# A nanobody against the lipoprotein carrier LolA

The nanobody covers a patch of β-strands and adjoining loops, with both hydrophobic and charged side chains, on LolA, the outer membrane lipoprotein carrier protein of Pseudomonadota.

Target sequence: MKNLFKISCALIFSLVAFNSNTHATPSQKTLKMLEDYLNKAHTLTADFEQIDNNGKLSHGKFYLSRPGKLRLQYTDPNPLLIVADGEFLIHHDPSTKEITTMAISETPAEFILRHTINFKEDIKVIKFQEEQNFYKVTLAKTATAEAGTLMLKFSKAPLQLIQWIVIDAQGLDTTVNLTNLKTNAILNEKLFIFKEVSNF

Starting nanobody: QVKLQESGGGLVQPGESLTLSCAVSVRLIFIDYVGWYRQAPGKQREMVASISDDGSTKYLDSVKGRFTVSRDNTKNTVKLQMNSLKPEDTAIYYCNAGRDFFDNRKDYWGQGTQVTVSS

The two are predicted to dock like this:
């Protein structure tokens, strides 16, 4: 139970889409550009820093290979491991020795692991903000809007995903900043295989 | 834990300058805005200067042109350059950092540093 909460803090996505097709705006053009950016990134790697709701800092490495594959390797202060292997998301907390497994389709991470990302069907754009150097997009799922929200922050020059904020159903926030982001590198498939007695 | 620590206050003569510094315990990439507030004896705390994550600044009218706020993301510091100081600028100066969450925000405060401009 507590380990699922930690997974939720790191990977909770609840997305709702609202269709406003009769009122096309400049923000709709920008949203399409952001959607295309995400879809062109078949793999992602980055270093990450995380602040939870209480201000506790965590660090690690992030790997993603769409569809369905993800690795979050925490290093300090709690060396958690989260692996999505294409079907299941596995959370391993070495401090408690607990291993928790659930279907990716039942996790908030499902959105970023989709083969094709769009902001229209089961996803609602709650808010779009353009600042001088950043775009911010706030998302929720149409069917489960009360389950939480996801904010994505992009730099403009270059266009790059640099931050996400997840707010879960209890209103608890987790902020993740990405650095050294690389897209479309060839990744070792062993990154996405969980082995209880093996360290890669 | 987000923690803020001010430094650089002191006693100065009218017309002199001071630089206040604020060390932030997390990287400023987590912080949406930082700024400075001040509180003189018997008065309410007022915003003096702020700077957002994209570099936009705001200033109290009475300090505009004399004070400059800046942030250094590499050093995790926020500075307030105070020029042409007046006795009216005498106050405790507090560093503030904020994080915006859609319709909510969290604010963090330092302990304050005293600036005294003798009359």
């Amino acid at each position: 139970m507590k380990n699922l909460f930690k997974i939720s803090c790191a990977l909770i996505f609840s997305l709702v889409a609202f269709n406003s097709n009769t009122h096309a705006t400049p923000s709709q053009k920008t949203l399409k550009m952001l959607e295309d950016y995400l879809n062109k990134a078949h793999t992602l790697t980055a270093d990450f820093e995380q602040i939870d709701n209480n201000g506790k800092l965590s660090h690690g490495k992030f790997y993603l290979s769409r569809p369905g594959k993800l690795r979050l390797q925490y290093t300090d202060p709690n060396p958690l491991l989260i692996v999505a292997d294409g079907e299941f998301l596995i959370h391993h907390d070495p401090s408690t020795k607990e291993i928790t497994t659930m279907a990716i389709s039942e996790t908030p991470a499902e959105f970023i692991l989709r083969h094709t990302i769009n902001f229209k069907e089961d996803i609602k754009v709650i808010k779009f903000q353009e600042e001088q150097n950043f775009y911010k997009v706030t998302l929720a799922k149409t069917a489960t809007a009360e389950a939480g929200t996801l904010m994505l922050k992009f730099s403009k020059a270059p266009l790059q995903l640099i931050q996400w904020i997840v707010i879960d159903a209890q209103g608890l926030d987790t902020t993740v900043n990405l650095t050294n982001l690389k897209t479309n590198a060839i990744l070792n498939e062993k990154l996405f295989i969980f082995k209880e007695v093996s360290n890669f | 834990q987000v923690k803020l620590q001010e430094s650089g206050g002191g006693l100065v003569q009218p017309g002199e300058s001071l630089t206040l510094s604020c060390a932030v315990s997390v990287r400023l990439i987590f912080i949406d805005y930082v700024g400075w507030y001040r509180q003189a004896p018997g008065k309410q705390r007022e915003m003096v200067a702020s700077i957002s994550d994209d570099g936009s600044t705001k200033y109290l009218d009475s300090v505009k042109g004399r004070f400059t706020v800046s942030r250094d993301n590499t050093k995790n510091t926020v500075k307030l350059q105070m020029n042409s100081l007046k006795p009216e600028d005498t106050a405790i100066y507090y560093c503030n950092a904020g994080r915006d969450f859609f319709d909510n925000r969290k604010d963090y405060w330092g302990q304050g540093t005293q600036v005294t401009v003798s009359s």

Structures and outcomes are all computed, with each effect judged from the predicted interface and nothing measured in a lab. Numbering is sequential along each chain, not by an antibody scheme. Each round edits the template, the best design so far.

## Round 1: R27S and K106L

This pair is predicted to be harmful. The binder's Arg27 (CDR1) forms a salt bridge with LolA's Glu49, which serine only grazes. Its Lys106 (CDR3) bridges to target Asp173 and hydrogen-bonds to Asn53, whereas leucine finds no lasting partner. Losing these polar links probably explains the decline, and the template stays.

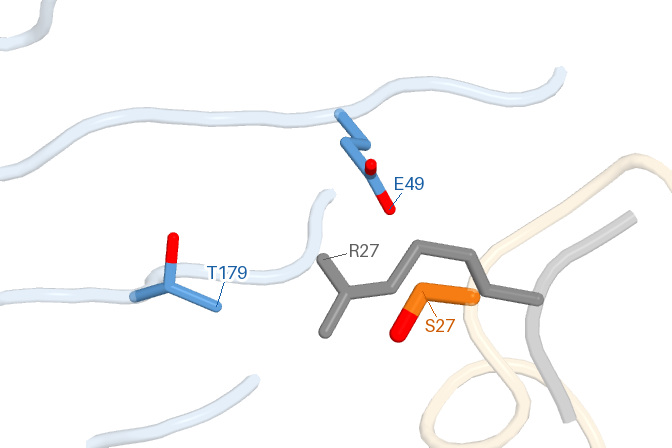
R27S near Glu49 and Thr179, with the old side chain gray, the new one orange and target residues blue. In every panel, a dashed line is a polar contact in that particular model; the text counts only contacts that most of the models share.

## Round 2: R27P and F30W

The edits are predicted to be very harmful and are dropped. In the template, CDR1's Phe30 rests against LolA's Glu49, Gln50, Ile51, Thr175 and Asn177. Tryptophan may be too bulky there, while proline cannot make a salt bridge and restricts the backbone. The variant cannot be placed reliably, so its contacts are unknown.

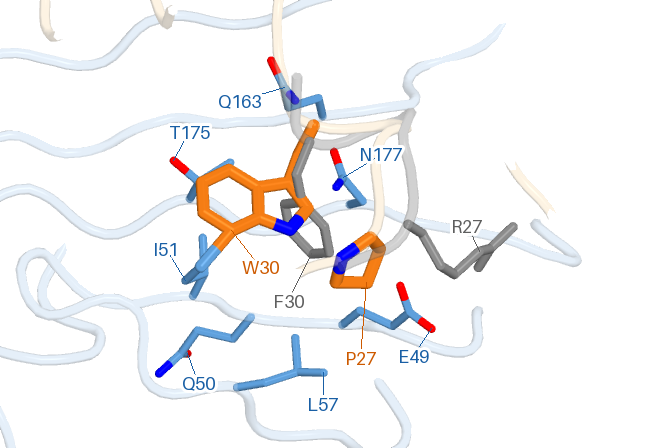
F30W and R27P with target Glu49, Ile51, Thr175 and Asn177.

## Round 3: D32S and D100S

Together these are predicted to be strongly harmful, so neither is kept. The binder's Asp32 (CDR1) pairs with target Lys136, while Asp100 (CDR3) only brushes Ile165. The docking becomes uncertain, perhaps because the serines remove negative charge near LolA's lysines.

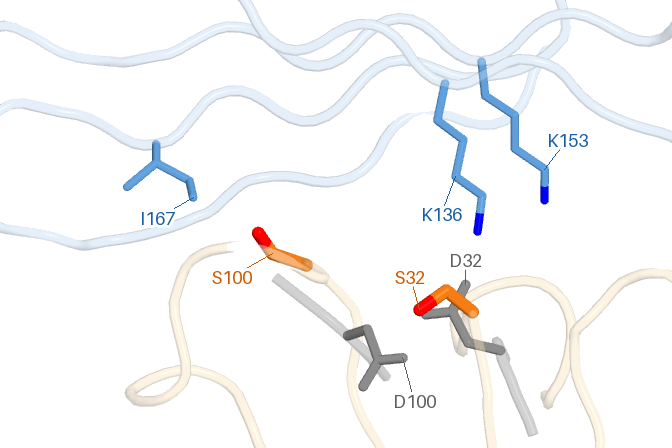
D32S and D100S with target Lys136, Lys153 and Ile167.

## Round 4: D54L and F102I

The prediction is again very harmful, and the template stands. The binder's Asp54 (CDR2) lies against LolA's Glu131 and Phe134 and hydrogen-bonds to the Gln132 backbone. Its Phe102 (CDR3) skims Lys127 and Thr138. No dependable complex emerges; leucine's inability to make that hydrogen bond may outweigh any relief of repulsion from Glu131.

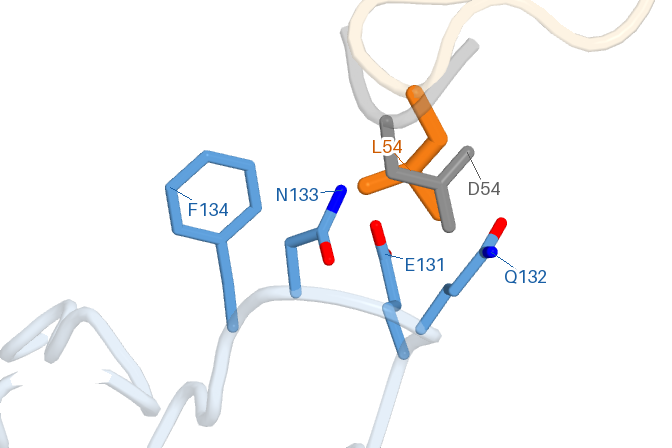
D54L beside target Glu131, Gln132, Asn133 and Phe134.

## Round 5: F30L and D100S

This combination is predicted to be severely harmful and is discarded. Leucine keeps binder position 30 hydrophobic but lacks the flat ring that spans LolA's strands. The binding mode is unresolved, and since D100S also appears in round 3, either edit could be responsible.

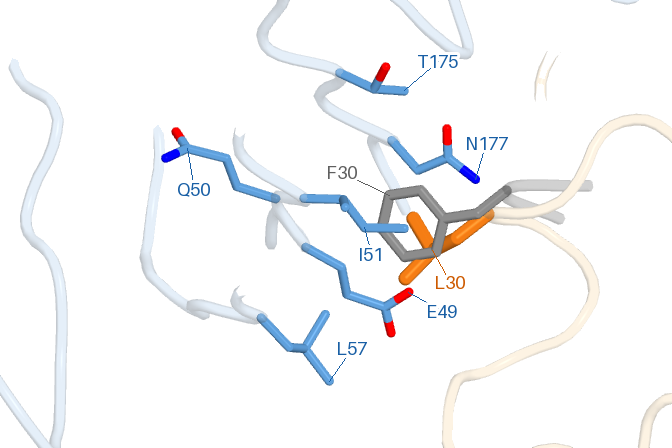
F30L with target Glu49, Ile51, Thr175 and Asn177.

## Round 6: R27Y and F101R

These edits are predicted to be highly harmful, leaving the template unchanged. The binder's Phe101 (CDR3) sits against target Ile165 and Asp173. Arginine might suit the aspartate but is a poor neighbour for isoleucine, and Tyr27 gives up the charge facing Glu49. Without a credible placement, both explanations are tentative.

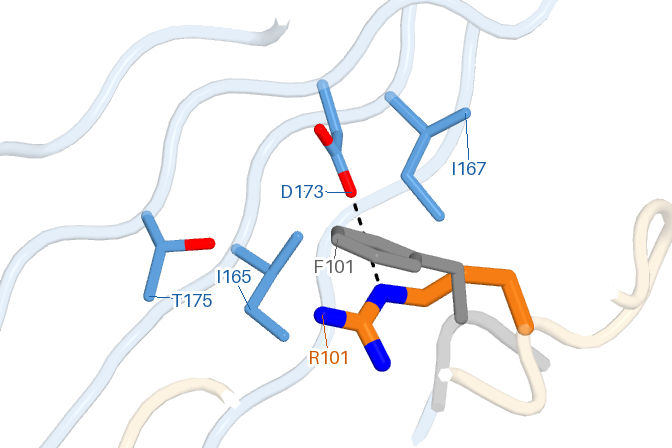
F101R with target Ile165, Ile167, Asp173 and Thr175.

## Round 7: F30Y and D32L

A strongly harmful effect is predicted, and both edits are set aside. Tyrosine adds just a hydroxyl to the binder's Phe30, while leucine removes Asp32's ability to pair with target Lys136. The complex is poorly defined. With D32S, this hints that position 32 needs its charge.

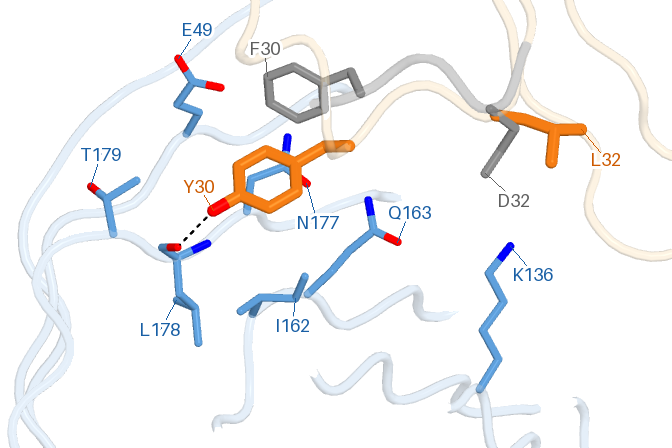
F30Y and D32L with target Lys136, Ile162, Gln163 and Asn177.

## Round 8: I29D and F101L

The pair is predicted to be helpful and enters the template. The binder's Ile29 (CDR1) leans on LolA's Asn177 and makes a backbone hydrogen bond to Gln163; aspartate meets both only lightly. Leu101 keeps phenylalanine's contacts with Ile165 and Asp173, so a ring seems unnecessary there. The contacts do not explain the gain.

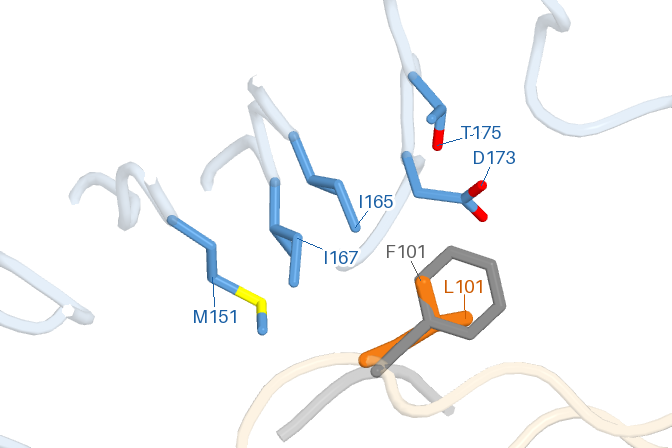
F101L with target Ile165, Ile167, Asp173 and Thr175.

## Round 9: D54R and D100S

On the new template, these are predicted to be very harmful and are not retained. Arginine at binder position 54 looks complementary to LolA's Glu131, but it replaces a short side chain in a residue hydrogen-bonded to the Gln132 backbone. No reliable arrangement results, and the recurring D100S clouds the cause.

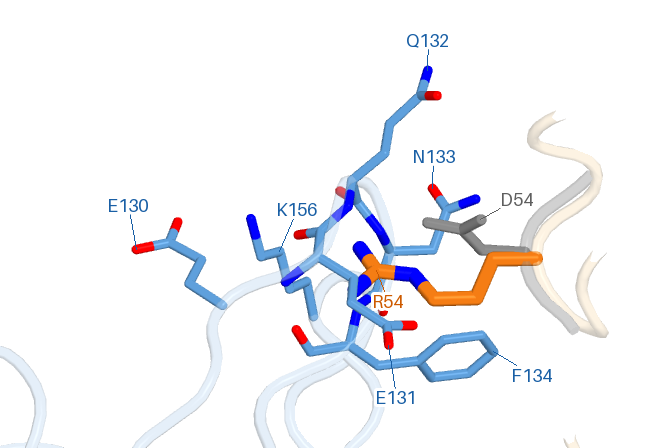
D54R near target Glu131, Gln132 and Phe134, with the variant overlaid on the earlier design's pose.

## Round 10: R27K and F30D

The outcome is predicted to be severely harmful, so the template holds. Lysine preserves the binder's positive charge opposite LolA's Glu49. Asp30, however, puts an acid where the ring meets that glutamate, Ile51 and Leu57. This seems the likelier problem, though the variant's position is too uncertain to tell.

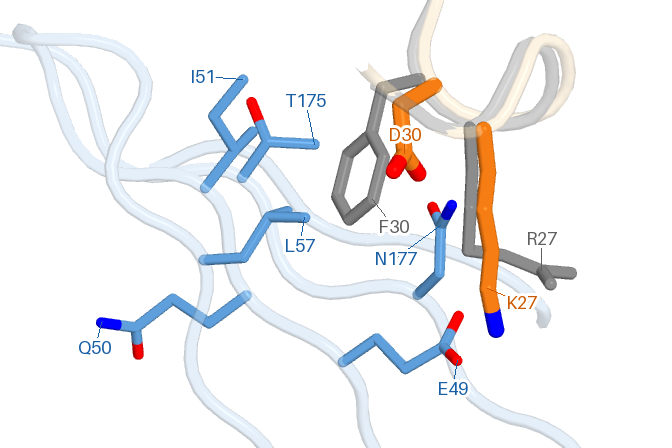
F30D and R27K near target Glu49, Ile51 and Leu57, superimposed on the earlier design's pose.

## Round 11: D53T and K106Q

Both go unused, as the pair is predicted to be highly harmful. The binder's Asp53 (CDR2) contacts target Phe134 and bridges to Lys136 and Lys153, while Lys106 bridges to Asp173. The docking is no longer trustworthy, possibly because neutral replacements remove charge pairing from both loops at once.

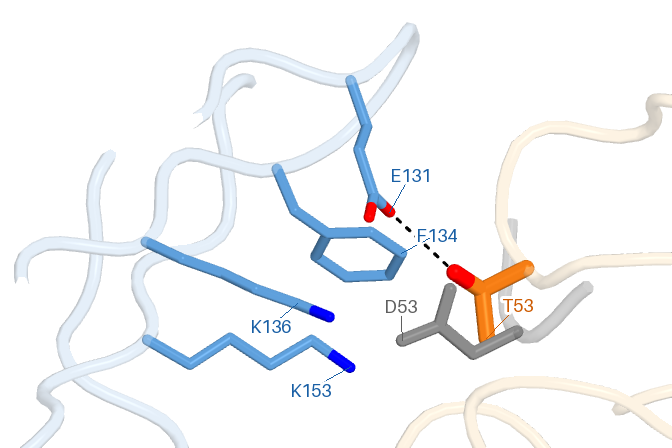
D53T with target Glu131, Phe134, Lys136 and Lys153.

## Round 12: D53E and R99Y

These are predicted to be helpful, and both carry forward. The binder's Glu53 keeps the contact with target Phe134 but loses the lysine bridges and the close approach to Glu131. In CDR3, Arg99's salt bridge to Asp173 and hydrogen bond to Thr175 give way to tyrosine resting on Ile51.

Elsewhere, the binder's Val2 gains contact with Gly55 and Leu57, and Asp100 now pairs with Lys136. The added hydrophobic contact and new bridge may outweigh the losses.

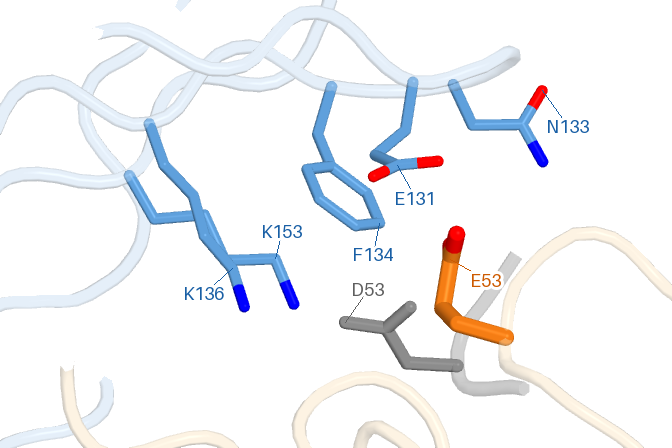
D53E with target Glu131, Phe134, Lys136 and Lys153.

## Round 13: F30K and D100E

This pair is predicted to be very harmful and is rejected. In the current template, the binder's Phe30 lies against LolA's Ile162, Asn177 and Thr179, a site that may suit lysine poorly. Glutamate keeps Asp100's charge but could misalign the bridge to Lys136. The variant has no dependable placement.

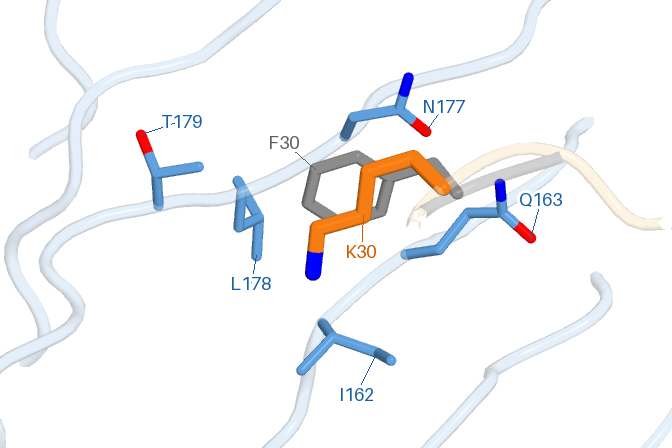
F30K near target Ile162, Asn177 and Thr179, laid over the earlier design's pose.

## Round 14: D100N and D103L

Strongly harmful is the prediction here, and the template remains. Asparagine keeps the shape of the binder's Asp100 without the charge that pairs with target Lys136. Asp103 (CDR3) has no persistent target contact, so the unresolved complex points more toward position 100, although leucine could disturb the loop.

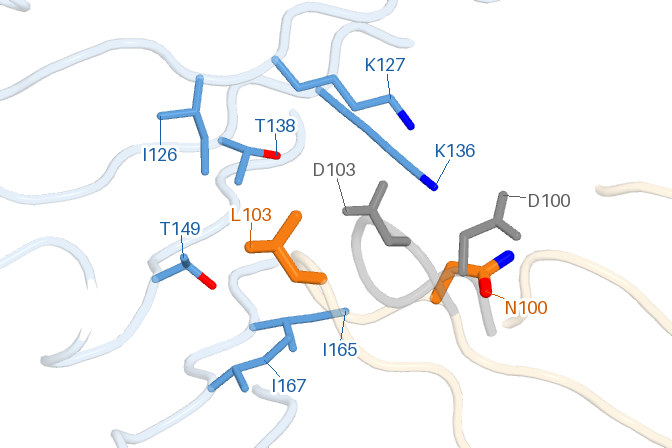
D103L and D100N near target Lys127, Lys136 and Thr138, overlaid on the earlier design's pose.

## Round 15: D29Y and E53D

The edits are predicted to be helpful and join the template. The binder's Asp29 only grazes LolA's Lys153, whereas tyrosine settles against hydrophobic Phe134 and Ile162. Restoring Asp53 recovers the bridges to Lys136 and Lys153, despite nearby Glu131. Either change could supply the gain.

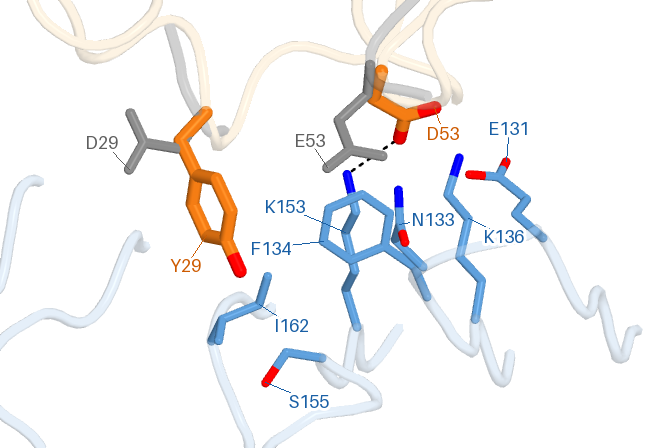
E53D and D29Y with target Phe134, Lys136, Lys153 and Ile162.

## Round 16: F30L and Y108L

This pair is predicted to be severely harmful, and neither edit is adopted. The binder loses Phe30's ring against LolA's Ile162 and Asn177 to Thr179, plus Tyr108's ring (CDR3) against Gly55. The placement becomes unreliable, perhaps because leucine covers these surfaces less well.

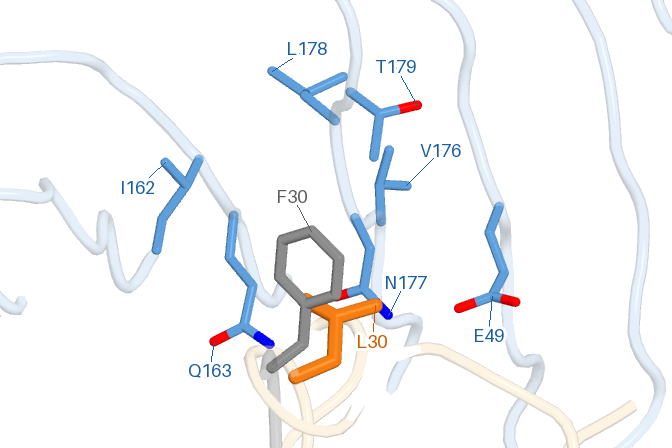
F30L near target Ile162, Asn177 and Thr179, superimposed on the earlier design's pose.

## What the predictions favor on LolA

The best design comes from round 15 and differs from the start by I29Y, R99Y and F101L. Its modelled interface is confident and ranks far above the original.

Final nanobody: QVKLQESGGGLVQPGESLTLSCAVSVRLYFIDYVGWYRQAPGKQREMVASISDDGSTKYLDSVKGRFTVSRDNTKNTVKLQMNSLKPEDTAIYYCNAGYDLFDNRKDYWGQGTQVTVSS

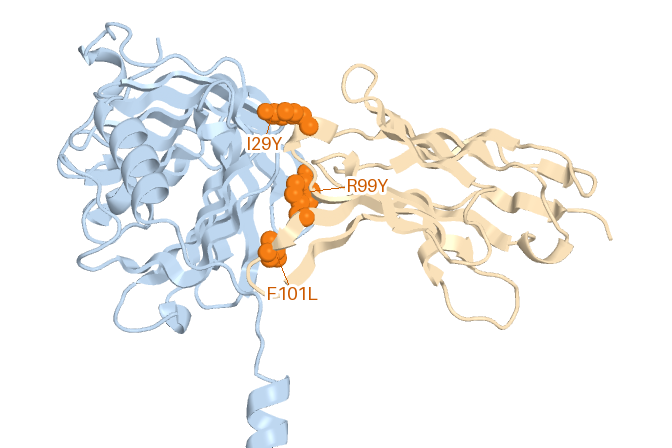
The final complex, with LolA pale blue, the nanobody pale orange and side chains that differ from the start as orange spheres.

The predictions favor hydrophobic cover of LolA's strands. The binder's Tyr29 meets Phe134 and Ile162, Phe30 meets Ile162 and Asn177 to Thr179, Tyr99 meets Ile51 and Thr175, and Leu101 meets Ile165 and Ile167. Its Val2 and Val26 cover Ile51 and Leu57.

They also favor acids at binder positions 32, 53 and 100 facing LolA's Lys136 and Lys153, Asp54 against the Gln132 loop, and Lys106 opposite Asp173. A salt bridge is not always needed: Arg99 proves replaceable, and Arg27 ends up against Thr179 instead of Glu49.

Edits to avoid are those that replace Phe30, Asp100 or Arg27, remove the charge at 32, 53 or 106, or put leucine or arginine at 54 or arginine at 101. Every such variant is predicted to be harmful, but each carries a second edit, so the evidence for any single position is indirect.